The target was a bacterial GST C-terminal domain-containing protein.

Target sequence: MQTRVLQWLFFEQYSHEPTIAVARFIKHYLGMPEDRRAEYESKLESGYRALRLMEDSLKNQNFLTGEQCSIADISLFAYTHVAAEGGFDLSAYRAIPVWIARIQSIPGHVSMDA

Starting minibinder: SLIRAAMQLVKKIQHLPEPMHLGMLVYSLAEAYEAGIKDRKEVEKILDKNLKLRAKEVAKINPEVAKEYRKMYKERKQEALDMVVEVLKQN

The predicted pose of the binder on its target:
């Protein structure tokens, strides 16, 4: 597996999941307890930075590592496609929503809701 | 395919309330899948190896995050291993 794939997997673990997935956990699962609000607001800010980095990469290519879907895309798709549950507004981006739809149309896609 | 297997793993992890270091689990799934490894003990060796590598790299950036990462894996390793093995056996 290529170096770019591994770099995106580090990004998922360091920048994306700790912000976007944690914000979703605080808001959606915990119901926004008041003693977690400051943490949540910080995760929103850093989560948008992570999304912008993804958007910039996806502006010029169909997938995170180029023109072919890899496990980098699947890993980042996991919490990106439900980021709205954490309060992230994805409508500000053009490439990310198209990329989400592209992944959802891949043969072998497994519905996340079922 | 590996993509289908990765999607199945993501689905299982996404149903969990608390995040569970998805990138390392997907990477370990891919390594086992490409090697044709489905045996639980062999998969566990792959997870343990990748945890060590990931913890070292994270510790260079943020030692406190690395400490939390190792704690989470120690506490939830068997749950993570169950999910990865189940996906491998289905693919």
């Amino acid at each position: 597996m290529q170096t770019r794939v591994l770099q995106w997997l580090f990004f998922e673990q360091y920048s994306h999941e700790p912000t976007i997935a944690v914000a979703r956990f605080i808001k959606h699962y915990l119901g926004m307890p008041e003693d977690r609000r400051a943490e949540y607001e910080s995760k929103l800010e850093s989560g948008y930075r992570a999304l912008r980095l993804m958007e910039d990469s996806l502006k010029n290519q169909n997938f995170l590592t180029g023109e072919q879907c890899s496990i980098a895309d699947i890993s980042l798709f996991a919490y990106t496609h439900v980021a709205a549950e954490g309060g992230f507004d994805l409508s500000a981006y053009r490439a990310i929503p198209v990329w989400i739809a592209r992944i959802q149309s891949i043969p072998g896609h497994v519905s996340m809701d079922a | 395919s590996l993509i289908r297997a990765a999607m199945q793993l993501v689905k299982k992890i996404q149903h969990l309330p608390e995040p569970m270091h998805l990138g390392m689990l997907v990477y370990s799934l891919a390594e086992a899948y490409e090697a044709g490894i489905k045996d639980r003990k062999e998969v566990e060796k792959i997870l343990d190896k990748n945890l060590k590598l990931r913890a070292k790299e994270v510790a260079k950036i943020n030692p406190e995050v690395a400490k939390e990462y190792r704690k989470m894996y120690k506490e939830r390793k068997q749950e993570a291993l169950d999910m990865v093995v189940e996906v491998l056996k289905q693919n």

Every structure here was predicted, and every effect came from comparing computed interfaces, so nothing was measured.

## V10->F

Let's begin in the binder's first helix with V10->F, a mutation predicted to weaken binding severely. Valine had rested against the target's I74 and A78. Phenylalanine kept A78 and reached the target's H81, but let go of I74. Next door, binder K11 lost its contact with target V110 and its hydrogen bond to the backbone of S111. The ring was probably too bulky for a spot that suited a small branched side chain. The starting design remained the incumbent.

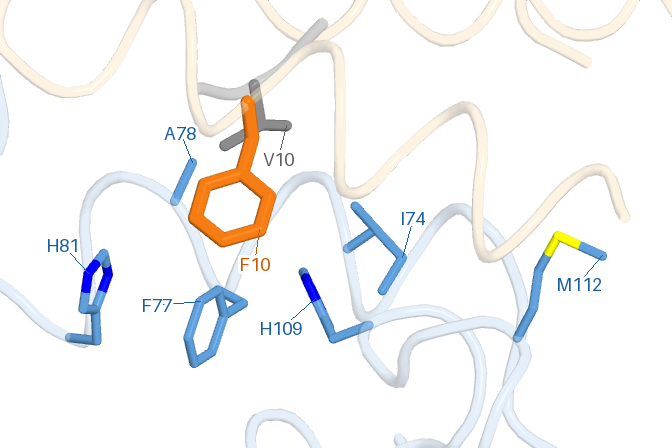
V10->F is shown with the old side chain in gray, the new one in orange, and target residues including I74, A78 and H81 in blue. Throughout, dashed lines are the polar contacts of just the one model drawn; the description keeps to bonds found in a majority of the models.

## M24->Y

In the second helix, M24->Y left predicted binding essentially unchanged. Methionine had only grazed the target's Q13, and tyrosine did the same. With so little of the target within reach, a different side chain apparently had little to offer, and methionine stayed.

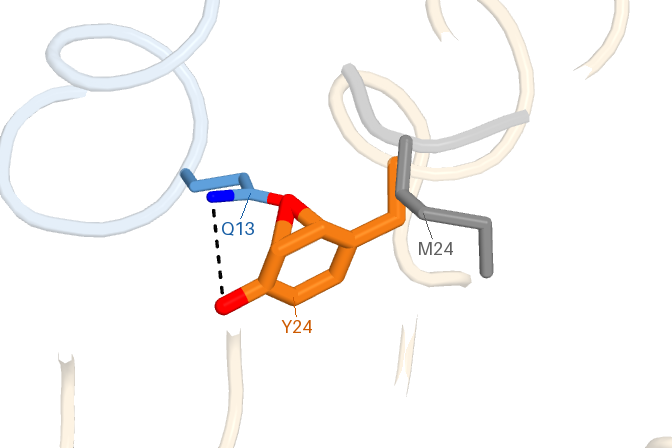
M24->Y is shown beside target Q13.

## Q14->V

Back in the first helix, Q14->V brought a large predicted gain. Glutamine had leaned on the target's M112. Valine instead settled against target A78 and Y79, while its backbone formed a hydrogen bond with target R24. The gain came despite losses elsewhere, including the hydrogen bond from the backbone of binder H21 to target Q13.

Why might a smaller residue do better? Glutamine's amide is costly to bury without hydrogen-bonding partners, whereas valine offers only hydrocarbon, a plausible match for an alanine methyl and a tyrosine ring. This mutant became the incumbent.

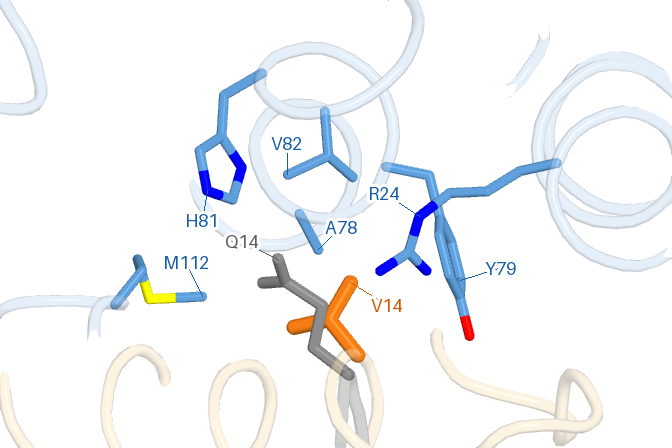
Q14->V is shown among target R24, A78, Y79 and M112.

## I3->L

With V14 now in place, I3->L, near the start of the first helix, was computed to be neutral. Both isomers touched the target's C69 and S70, and leucine exchanged target I74 for I71. Swapping one hydrophobic neighbor for another looked like an even trade, and the incumbent kept isoleucine.

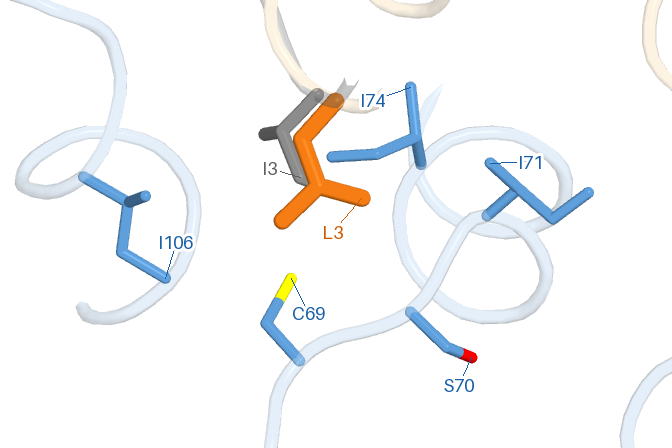
I3->L is shown with target C69, S70, I71 and I74.

## E18->M

The calculation disfavored E18->M, in the loop after the binder's first helix. Glutamate and methionine both lay against the target's F25, so the contacts did not explain the loss. Notice, though, that an aromatic neighbor was no guarantee that a greasier side chain would help. Glutamate was retained.

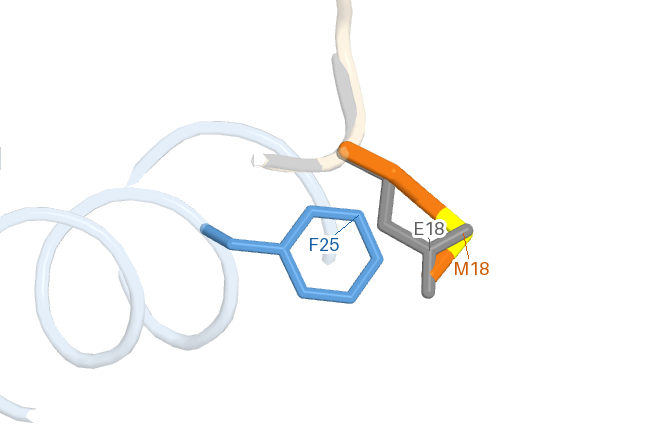
E18->M is shown next to target F25.

## M20->I

Farther along that loop, M20->I produced neither a predicted gain nor a loss. This residue held the target's E17 through a backbone hydrogen bond, which isoleucine preserved. Because the main chain made the contact, the side chain's identity probably mattered little. The incumbent stood.

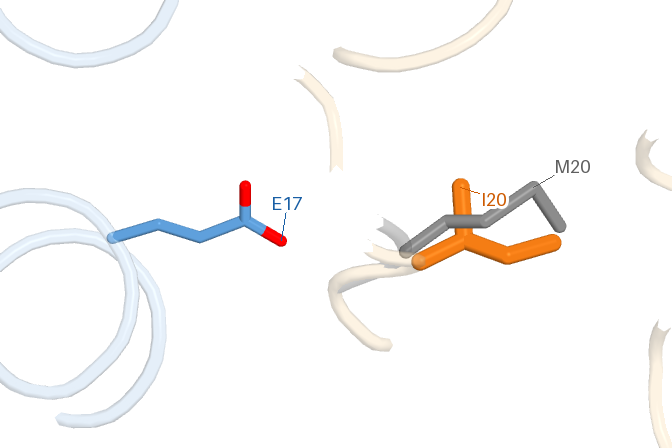
M20->I is shown alongside target E17.

## L2->M

The next mutant carried L2->M, at the tip of the first helix, and its computed binding matched the incumbent's. Methionine covered the target's I71 just as leucine had, suggesting that either hydrophobic chain could do this job. Some distant contacts shifted, with binder I61 replacing V58 against target Y14, but to no net benefit. Leucine stayed.

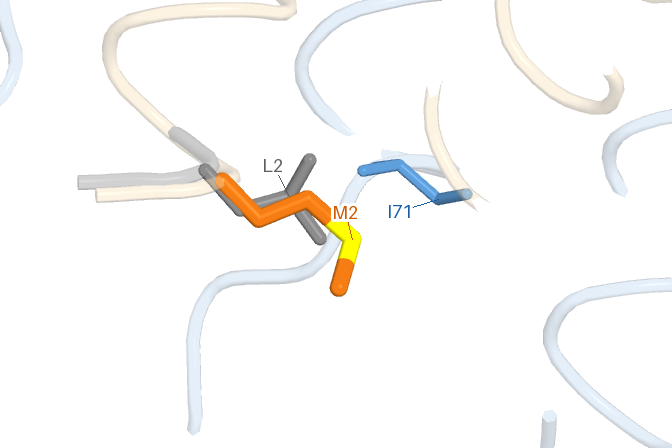
L2->M is shown near target I71.

## G23->H

G23->H, early in the second helix, was predicted to weaken binding. The glycine backbone had made a hydrogen bond to the target's E12. Histidine gave that up, although it touched target L9, F10 and Q13 and hydrogen-bonded to Q13.

So here a residue gained neighbors and the design still fared worse. A reasonable reading is that glycine, having no side chain, let the backbone approach the target closely, and the new contacts could not repay the disturbance. The mutation was dropped.

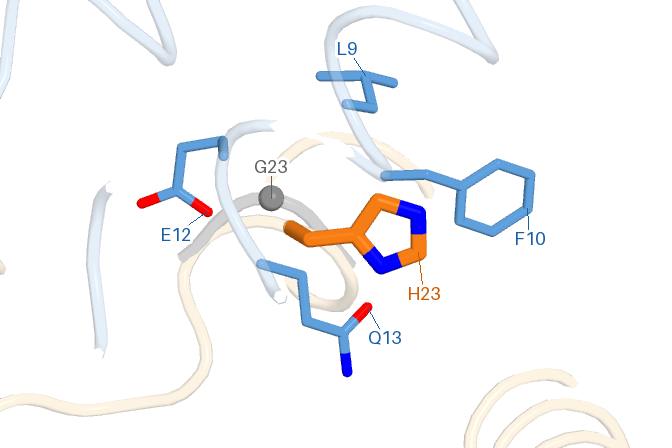
G23->H is shown with target L9, F10, E12 and Q13.

## V14->I

Returning to the first helix, V14->I made no appreciable difference to predicted binding. Isoleucine preserved valine's contacts with target A78 and Y79 and the backbone hydrogen bond to R24, and it also reached target M112. The site seemed to accommodate an extra carbon without rewarding it, so valine remained.

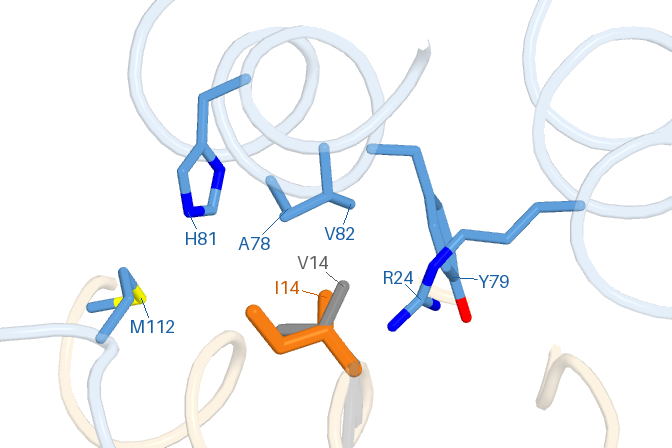
V14->I is shown amid target R24, A78, Y79 and M112.

## P17->D

The loop mutation P17->D was neither favored nor disfavored by the calculation. Aspartate sat against the target's Y29, as proline had. Nearby, the backbone of binder V14 lost its hydrogen bond to target R24, while farther away binder V65 picked up target P18. Proline's rigid ring was apparently dispensable here, but aspartate offered no advantage and was not kept.

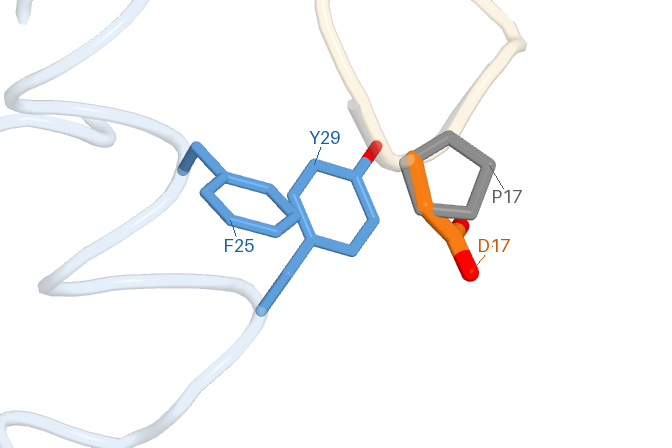
P17->D is shown beside target F25 and Y29.

## G23->K

In the second helix again, G23->K gave a large predicted loss. Lysine reached the target's L9, but the backbone hydrogen bond to target E12 disappeared, and the neighboring binder residue L22 lost touch with E12 too.

You might have expected a positive lysine to pair with that glutamate, yet no salt bridge appeared. Histidine and lysine had now both cost the same backbone bond, which pointed to a shortage of room for a large side chain. The incumbent kept its glycine.

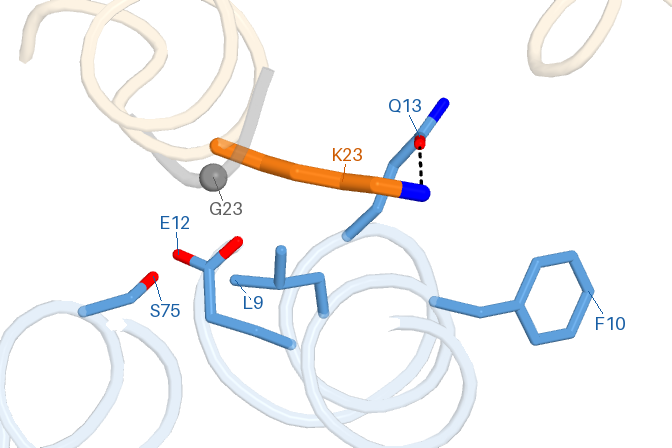
G23->K is shown among target L9, F10, E12, Q13 and S75.

## R54->F

Over in the third helix, R54->F was computed to be favorable. In the incumbent, arginine had lain along the target's F10 and Y14. Phenylalanine left Y14, kept F10, and spread across target L6, L9 and Q13. Elsewhere, binder L53 met target F10 and binder Y69 hydrogen-bonded to target Q13, though the backbone bond from binder M20 to target E17 was lost.

L6, L9 and F10 formed a hydrophobic face on a target helix, and an uncharged aromatic ring probably covered it better than a flexible, charged arginine. This mutant, carrying both V14 and F54, became the incumbent.

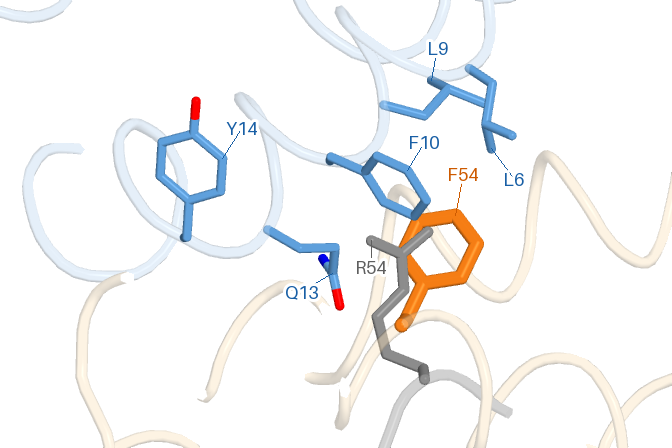
R54->F is shown with target L6, L9, F10, Q13 and Y14.

## R4->Q

Predicted binding held steady with R4->Q in the first helix. Arginine had rested on G108 in a target loop, whereas glutamine merely brushed the adjacent P107. Since both the charge and the contact could go at no evident cost, this position was probably peripheral. The incumbent was unchanged.

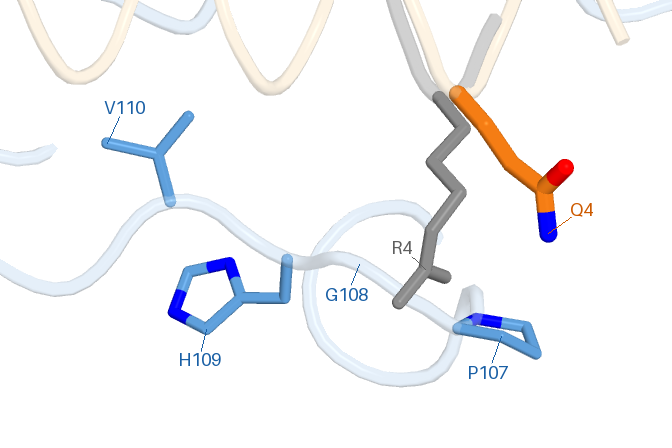
R4->Q is shown near target P107, G108, H109 and V110.

## E57->Y

E57->Y, in the third helix, came out level with the incumbent in the calculation. Tyrosine met the target's F10, as glutamate already had, and found no further partner. Perhaps binder L53 and F54 already covered that ring well enough that another aromatic added little. Glutamate stayed.

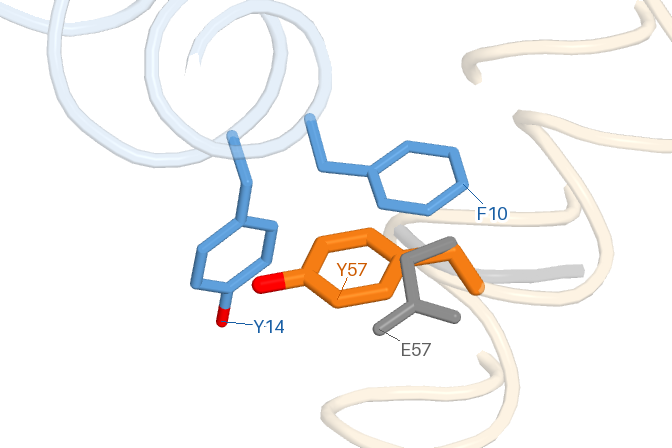
E57->Y is shown alongside target F10 and Y14.

## V14->M

The first-helix mutation V14->M had no clear effect on computed binding. Methionine held on to target A78 and Y79 but lost M112, which valine touched in this incumbent. Binder H15 also lost its hydrogen bond to the M112 backbone, while binder H21 gained one to target Q13.

Isoleucine and methionine had now each matched valine, suggesting that nonpolar contact with A78 and Y79 mattered more than exact shape. Valine was carried forward.

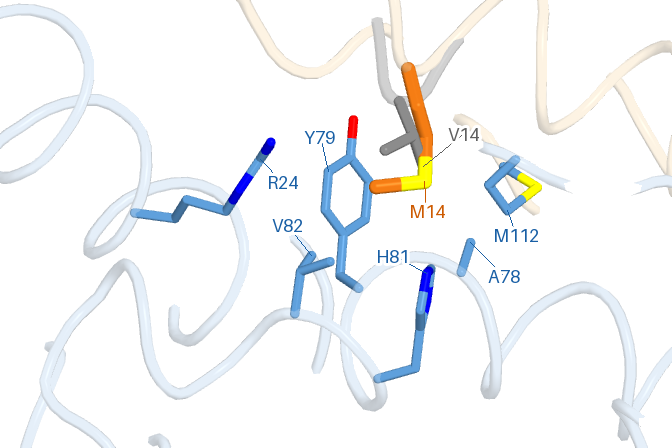
V14->M is shown with target residues including A78, Y79 and M112.

## K11->H

One helical turn earlier, K11->H was computed to be neutral. Lysine had touched the target's S111 and M112 and hydrogen-bonded to the S111 backbone, whereas histidine made no lasting contact with the target. That bond may have been worth little, as often happens when water competes for the same groups. The incumbent retained lysine.

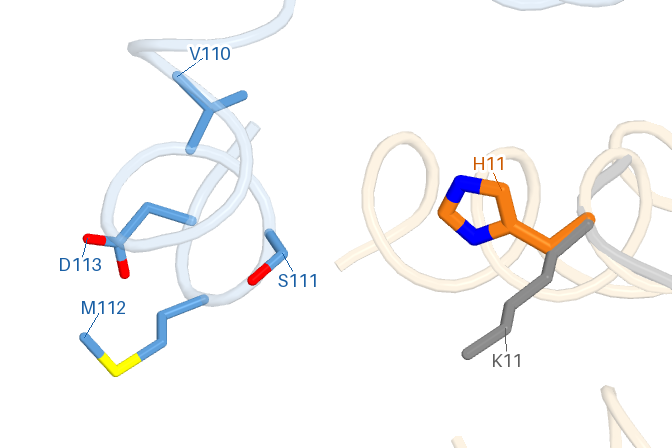
K11->H is shown beside target V110, S111, M112 and D113.

## M7->L

M7->L, also in the first helix, was predicted neither to strengthen nor to weaken binding. Methionine had nestled among the target's I74, F77, H109 and V110. Leucine exchanged F77 for target M112 and kept the rest, so either side chain seemed able to fill this largely hydrophobic site. Methionine stayed.

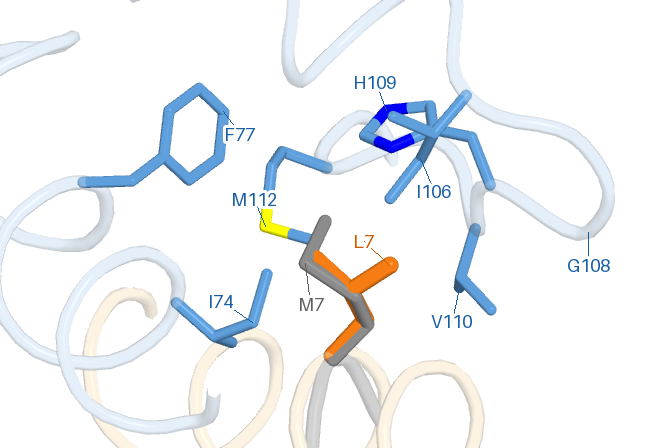
M7->L is shown among target I74, F77, H109, V110 and M112.

## What the predictions favored

The best design overall combined Q14->V and R54->F, and it was predicted to bind far better than the start.

Final sequence: SLIRAAMQLVKKIVHLPEPMHLGMLVYSLAEAYEAGIKDRKEVEKILDKNLKLFAKEVAKINPEVAKEYRKMYKERKQEALDMVVEVLKQN

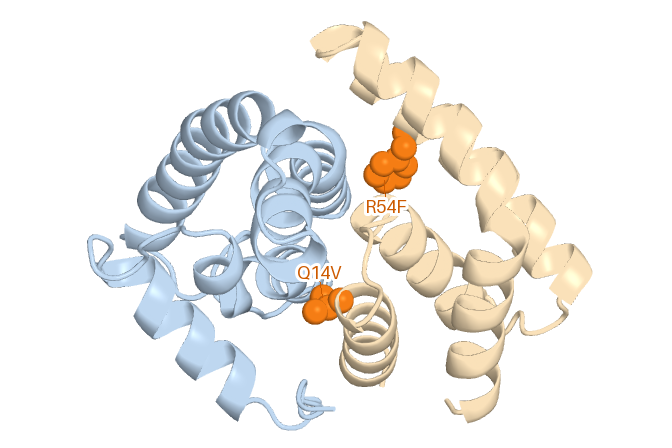
The final complex is shown with the target in pale blue, the binder in pale orange, and the side chains changed by Q14->V and R54->F as orange spheres.

So what did this target want? The predictions favored nonpolar side chains at two places on the binder. At position 14, facing target A78 and Y79, valine was far better than glutamine, and isoleucine or methionine served about equally well. At position 54, phenylalanine across target L6, L9 and F10 was preferred to arginine.

The rest of the modelled interface relied on hydrophobic binder positions 2, 3, 7 and 10 lying along the target's I71, I74, F77 and A78, and on backbone hydrogen bonds from binder residues 21 to 23 to target E17 and E12. Conservative swaps were tolerated at 2, 3 and 7, and the mutations tried at 4, 11, 17, 20, 24 and 57 made little difference.

As for what to avoid, the calculation disfavored methionine in place of glutamate at 18, a bulky phenylalanine at 10, and histidine or lysine at 23. It favored a binder that covered the target's hydrophobic patches while staying small where the fit appeared tight, with valine at 10 and glycine at 23.